The target is the putative phosphoesterase USA300HOU_0973 from Staphylococcus aureus.

Target sequence: MILGLALIPSKSFQEAVDSYRKRYDKQYSRIKPHVTIKAPFEIKDGDLDSVIEQVRARINGIPAVEVHATKASSFKPTNNVIYFKVAKTDDLEELFNRFNGEDFYGEAEHVFVPHFTIAQGLSSQEFEDIFGQVALAGVDHKEIIDELTLLRFDDDEDKWKVIETFKLA

Starting minibinder: MTDEEMMQFARDLAKYSDNEPFFADYKKMFQILVDAYDSGAGKGSEAFRKLLEKNVEALTKAAEFAMIQ

Co-folded model of the target and the binder:
Amino acid sequence: MILGLALIPSKSFQEAVDSYRKRYDKQYSRIKPHVTIKAPFEIKDGDLDSVIEQVRARINGIPAVEVHATKASSFKPTNNVIYFKVAKTDDLEELFNRFNGEDFYGEAEHVFVPHFTIAQGLSSQEFEDIFGQVALAGVDHKEIIDELTLLRFDDDEDKWKVIETFKLA
Amino acid sequence: MTDEEMMQFARDLAKYSDNEPFFADYKKMFQILVDAYDSGAGKGSEAFRKLLEKNVEALTKAAEFAMIQ
Repeated sequence: MILGLALIPSKSFQEAVDSYRKRYDKQYSRIKPHVTIKAPFEIKDGDLDSVIEQVRARINGIPAVEVHATKASSFKPTNNVIYFKVAKTDDLEELFNRFNGEDFYGEAEHVFVPHFTIAQGLSSQEFEDIFGQVALAGVDHKEIIDELTLLRFDDDEDKWKVIETFKLA
Repeated sequence: MTDEEMMQFARDLAKYSDNEPFFADYKKMFQILVDAYDSGAGKGSEAFRKLLEKNVEALTKAAEFAMIQ
């Protein structure tokens, strides 16, 4: 089975982000707005209970985390993705590090760039048209997220589904 | 990738990418390469052109990896 770990924002912020994602993100229907903590990883189906217990142990002592979406940003020219930048706090970085070392289904090979994806799969012209609108509207959203969410990819429905949540301190 | 496409890549990087640490070192490196190319230091050099292409590829791969959902 394929799993991932993410922070899921408030329903009101999901709706705000989805006002863009419905039009501009071709992955919109597969997953809710989120900040990825652990990218998709594969496990044996029989190992699920063990993974859940590992996640529970690894979050021990991590407080609820602030998620502060501060501005619209982009990875252009590398790709035409638009995202809301999330401020990288010490607690958020510690949460990331707890799941991206060698001992938890692979080490991260990238710098942690916490974000909410707003648009992807854009042509260069679509990017030019849309980025200005998103940047002008802006974002300044702050909330405390007190749960880490474990998701499983459901091949039949072509969707990520929540299978467990873990309370942060 | 044409010389014009590489130069447009560098201009877009400067214009649209944030000052995140992830981009900051790449932006500096690309600006140095662009300045060298514009000054004529690398003009017509296949080695210089390949260096630019290699750095475009490296940044693109790193950005794709960072944006995995």

All structures and binding effects here are model predictions, so experiments might show something different.

Trial 1 swaps F to M at position 9, in the binder's first helix. The starting design, our first reference, has no reliable placement on the target, so F9 has no contacts to describe. Is this variant an improvement over the reference for binding?

Prediction: No, it's a step backward. The variant cannot be placed reliably either, which leaves the result unexplained. F9 stays.

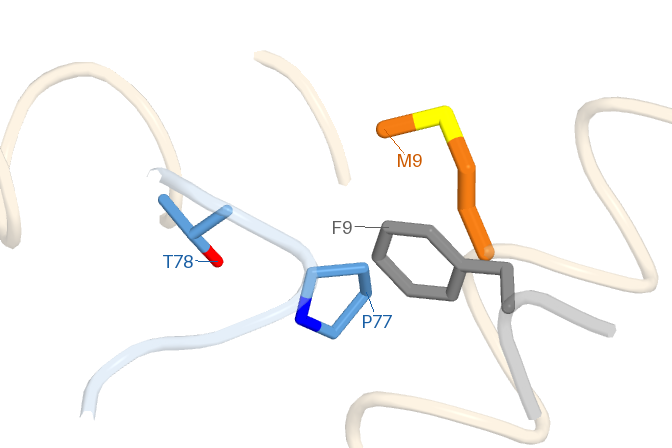
F to M at position 9, with the old side chain gray, the new one orange, and target residues P77 and T78 blue. Only one of the repeated predictions is pictured each time, with dashes for its possible hydrogen bonds; the text goes by what most predictions agree on, which may be fewer bonds.

Trial 2 swaps L to G at position 13 in the first helix, plus S to A at position 17 and E to D at position 20 in the following loop. The old residues have no dependable contacts. Do these swaps improve binding?

Prediction: Yes, slightly. The binder now settles on the target, with D20 forming a salt bridge to target K85, while G13 and A17 only graze target P77 and K76, respectively. The charge pair may help, but no swap is tested alone. This variant becomes the reference.

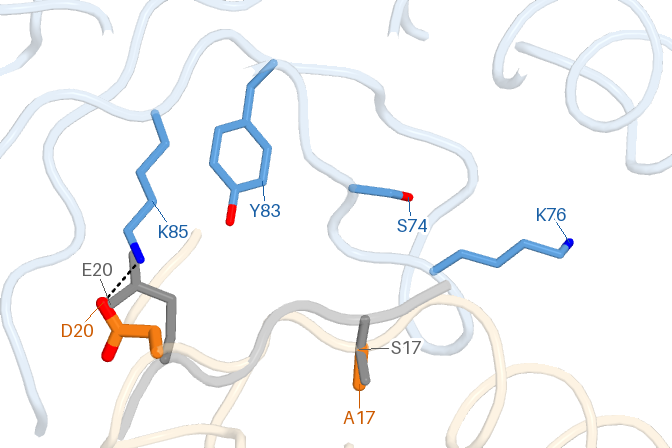
E to D at position 20 and S to A at position 17, with target S74, K76, Y83 and K85.

Trial 3 swaps D to Q at position 12, G to Y at position 13 and, in the third helix, K to L at position 61. Binder D12 rests against target K76 and P77, pairing with the lysine's charge despite the nearby acid E128. G13 brushes target P77, and K61 brushes target H110. Would you expect an improvement on the reference?

Prediction: No, a step backward. The binder's placement becomes uncertain. Losing a salt bridge or crowding position 13 could be responsible, but the effects cannot be separated. None is kept.

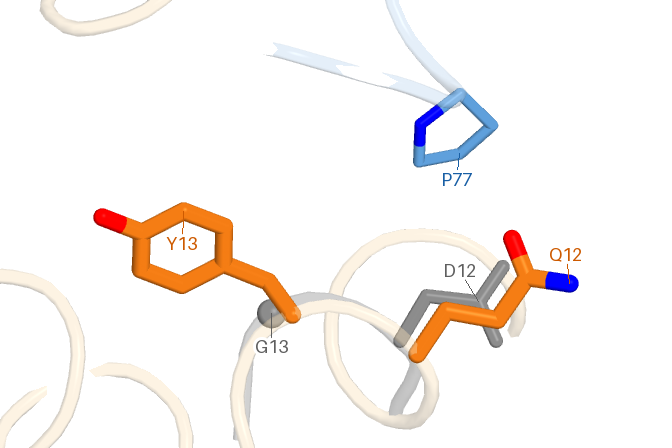
D to Q at position 12 and G to Y at position 13, with target P77 and the old binder laid onto the new pose.

Trial 4 swaps I to M at position 68, in the third helix, where isoleucine lies against target A39. Is the variant better, worse or the same for binding?

Prediction: Better. M68 only skims target A39 and P40. Elsewhere, binder F65 gains contact with target F96, and binder D12 loses its salt bridge. The methionine's own contacts do not explain the gain. M68 carries forward.

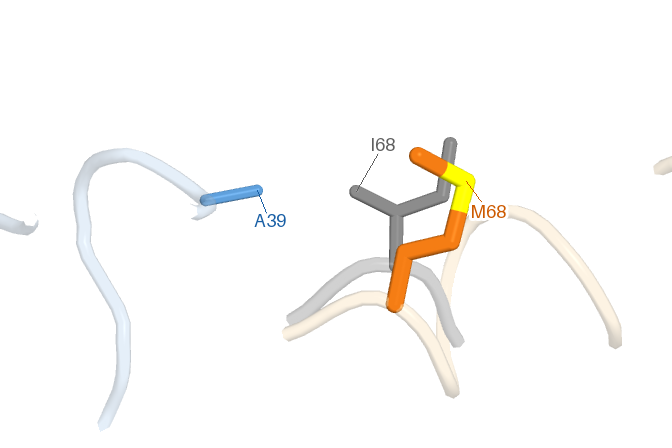
I to M at position 68, with target A39.

Trial 5 swaps Y to F at position 16, in the first helix. The tyrosine nestles against target K76, F127 and F131 and hydrogen-bonds to E128. Does the swap give better affinity than the reference has?

Prediction: No, poorer affinity. F16 keeps the packing and makes a backbone hydrogen bond to target S74, but has no hydroxyl to offer E128. That loss may contribute, as may the lost salt bridge between binder D18 and target K71. Y16 stays.

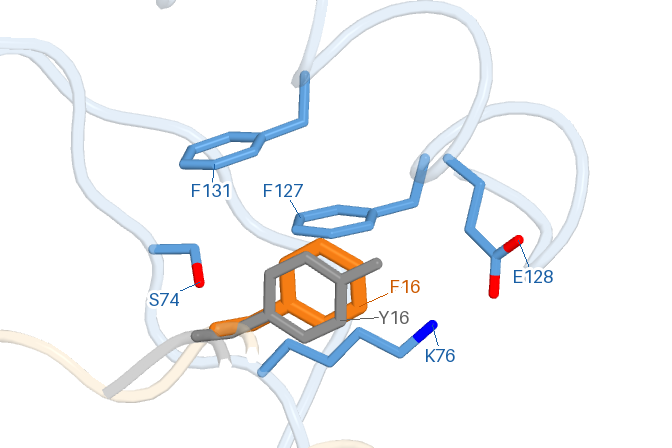
Y to F at position 16, with target S74, K76, F127, E128 and F131.

Trial 6 swaps N to D at position 19, a loop residue just within reach of target K71 and K85. Is this deleterious to binding?

Prediction: No, it is advantageous. D19 forms salt bridges with both lysines, and binder D20 gains one with target K88. Aspartate adds negative charge with little change in shape, which probably suits this positive patch. D19 joins the reference.

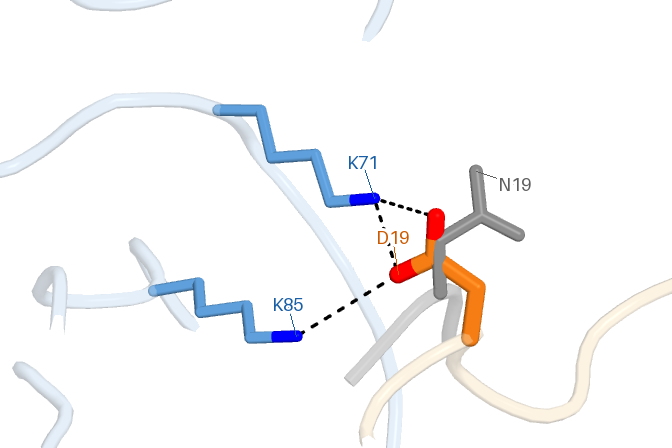
N to D at position 19, with target K71 and K85.

Trial 7 swaps Y to I at position 16. In the current reference, the tyrosine contacts target K76, F127 and F131 and has a backbone hydrogen bond to S74. Is this variant an improvement for binding?

Prediction: No, it's a step backward. The binder shifts, I16 meets target F75 instead, and binder D20 loses its salt bridge to target K85. A short, branched side chain seems a poor substitute for tyrosine's broad ring. Y16 is retained.

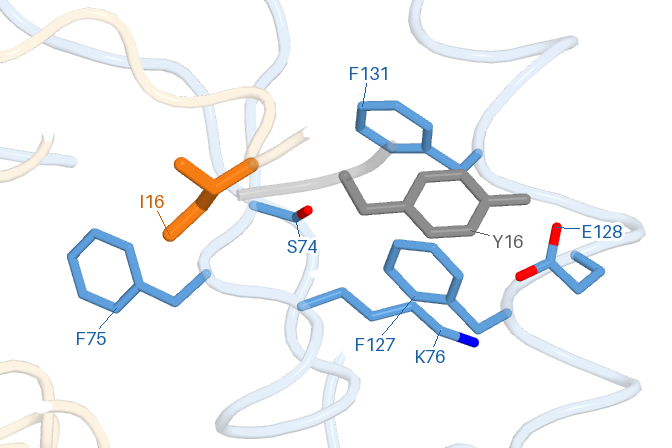
Y to I at position 16, with target S74, F75, K76, F127, E128 and F131.

Trial 8 swaps D to I at position 18. This loop aspartate hydrogen-bonds to target S73 and lies against K85 in a salt bridge. Does isoleucine improve binding?

Prediction: No, it makes binding far worse. No trustworthy bound arrangement remains. Isoleucine's side chain can supply neither the hydrogen bond nor the charge, suggesting that these anchor the loop. D18 stays.

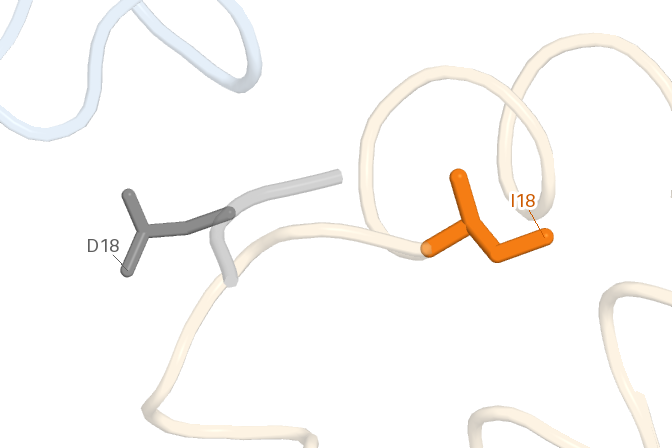
D to I at position 18, with the old binder laid onto the new pose and no target residue near enough to draw.

Trial 9 swaps M to Q at position 67, in the third helix, where methionine leans on target F75 and N79. Would you predict an improvement on the reference?

Prediction: No, roughly equal. Q67 keeps both contacts and adds hydrogen bonds to target T78 and N79, while binder D20 loses its salt bridge to target K85. Gains and losses may cancel, especially as a polar group must shed water to make such bonds. M67 remains.

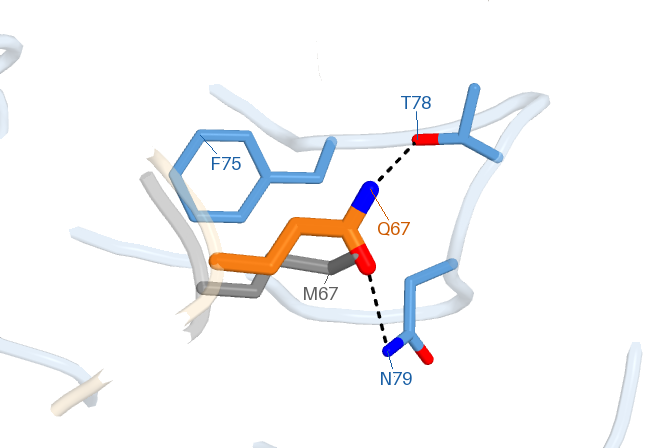
M to Q at position 67, with target F75, T78 and N79.

Trial 10 swaps D to E at position 12, F to P at position 22 in the loop, and F to Q at position 65 in the third helix. D12 touches target K76 and P77, F22 covers target H110, V111 and F112, and F65 meets target E109 and V111. Is binding better, worse or the same?

Prediction: Better. E12 forms a salt bridge with target K76 and touches P77, though it sits near the like charge of E128. P22 fits against target V111 and V113, and Q65 still meets target E109. A longer acid and a stiffer loop could both help, but the credit cannot be divided. All three carry forward.

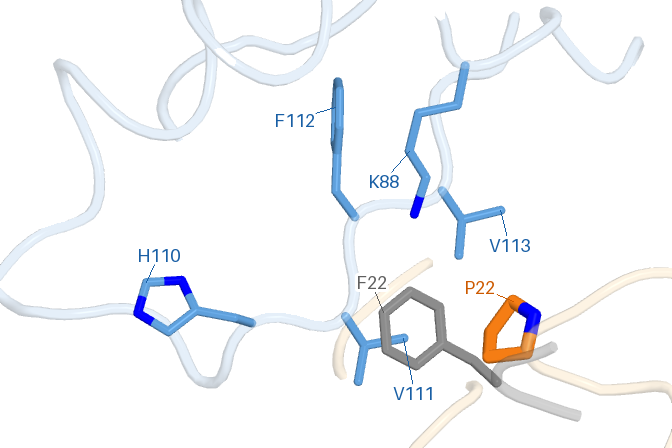
F to P at position 22, with target K88, H110, V111, F112 and V113.

Trial 11 swaps E to F at position 12, D to E at position 18 and Q to E at position 69, the binder's tip. E12 pairs with target K76, and D18 with target K71, K85 and S73. Q69 lies against target T36 and F112, with a backbone hydrogen bond to T36 and hydrogen bonds to the backbone of V111 and V113. Do these swaps give better affinity?

Prediction: No, far poorer affinity. F12 touches target K76 and P77 without a salt bridge. E18 reaches target S73, Y83 and K85 but loses K71, and E69 trades its former partners for target Q120. Unlike glutamine, charged glutamate cannot donate a side-chain hydrogen bond, which may matter, though any of the swaps could be responsible. All are dropped.

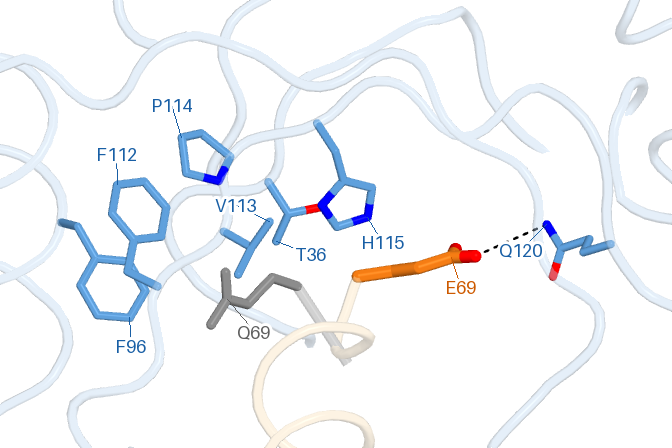
Q to E at position 69, with target residues including T36, F112, V113 and Q120.

Trial 12 swaps D to W at position 18, where aspartate bridges target K71 and K85 and hydrogen-bonds to S73. Is this deleterious to binding?

Prediction: Yes, strongly deleterious. W18 spreads over target F75, Y83, K85 and V113 and hydrogen-bonds to Y83, but the salt bridges are gone. Extra packing apparently cannot replace a compact acid beside these lysines. D18 stays.

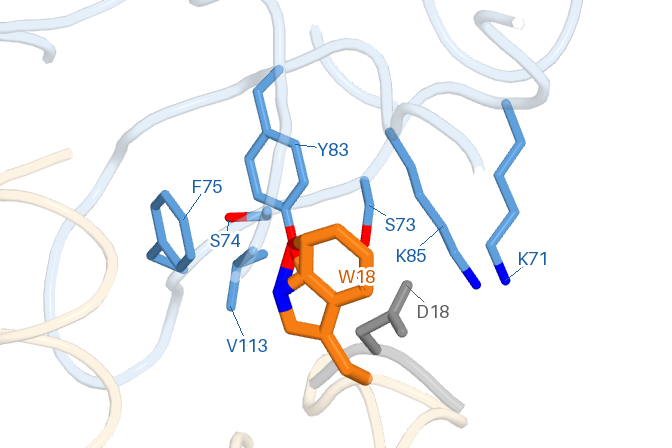
D to W at position 18, with target residues including K71, S73, F75, Y83 and K85.

Trial 13 swaps L to H at position 59, in the third helix, where leucine touches target P77. Is this variant an improvement over the reference for binding?

Prediction: Yes, an improvement. H59 hydrogen-bonds to target T78, and binder D18 gains a hydrogen bond to target Y83, although salt bridges to target K71 and K76 are lost. Giving the threonine a polar partner plausibly helps. H59 is kept.

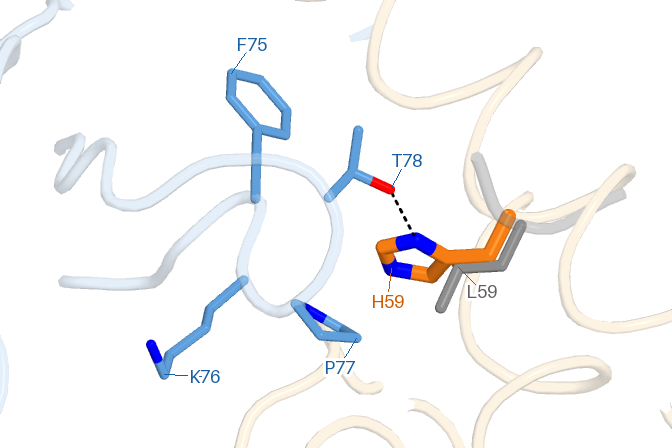
L to H at position 59, with target F75, K76, P77 and T78.

Trial 14 swaps D to P at position 19, whose aspartate pairs with target K71 and K85. Does proline improve binding?

Prediction: No, it's roughly neutral. P19 only grazes target K71, but binder E12 regains its salt bridge to target K76. That, or a more rigid loop, may offset the missing charge, so an acid seems useful here without being essential. The reference keeps D19.

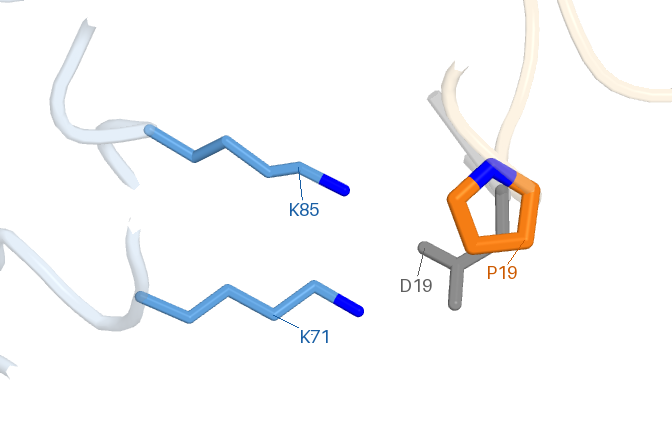
D to P at position 19, with target K71 and K85.

Trial 15 swaps M to A at position 67, where methionine contacts target F75 and N79. Should we expect an improvement on the reference?

Prediction: No, a step backward. A67 touches only F75, and elsewhere binder Y16 loses its hydrogen bond to target E128. Since glutamine is tolerated here, the position probably needs enough length to reach target N79. M67 stays.

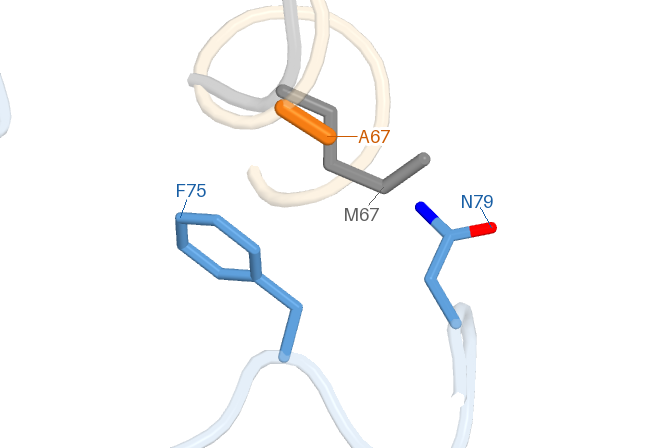
M to A at position 67, with target F75 and N79.

Trial 16 swaps F to L at position 9, where the ring now rests on target P77 and T78. Is binding better, worse or the same?

Prediction: Slightly better. L9 keeps the P77 contact, binder F30 also reaches that proline, and binder E12 leaves it to form a salt bridge with target K76. The smaller side chain may let its neighbours settle more comfortably. L9 is kept.

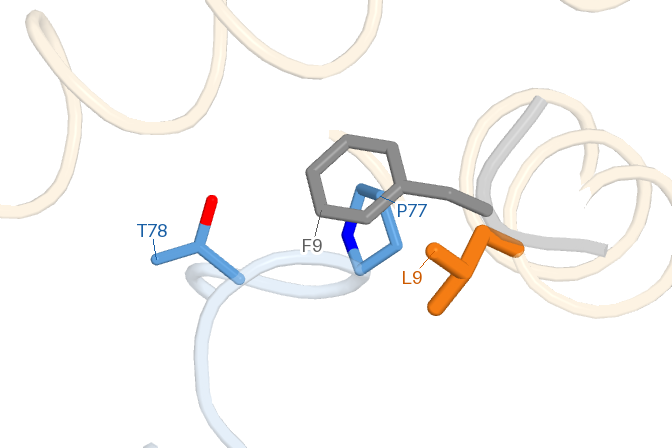
F to L at position 9, with target P77 and T78.

The best design overall, predicted to bind far better than the start, comes from trial 16: MTDEEMMQLAREGAKYADDDPPFADYKKMFQILVDAYDSGAGKGSEAFRKLLEKNVEAHTKAAEQAMMQ

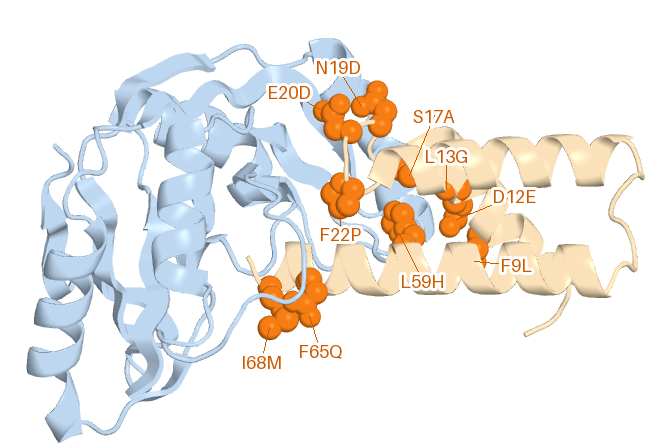
The final complex, with the target pale blue, the binder pale orange and side chains that differ from the start as orange spheres.

What, then, does this target want from a binder? The predictions favor an acidic loop at binder positions 18 to 20, facing target K71 and K85. Aspartate looks especially important at 18, where it also bonds to target S73 and Y83, while 19 tolerates proline. They favor tyrosine at 16, offering a ring to target K76, F127 and F131 and a hydroxyl to E128.

Along target F75 to N79, the preferred binder residues are leucine at 9, by a small margin, a hydrogen-bonding histidine at 59, and a long side chain at 67. The best model also sets E12 against target K76, P22 and F23 against target V113, and Q69 against the backbone of target V111 and V113, though none of these is tested alone.

The predictions argue against hydrophobic replacements at 18, removing the hydroxyl or ring at 16, and trimming 67 to alanine. Overall, they favor matching the target's charges and hydrogen-bonding groups over simply touching more of its surface.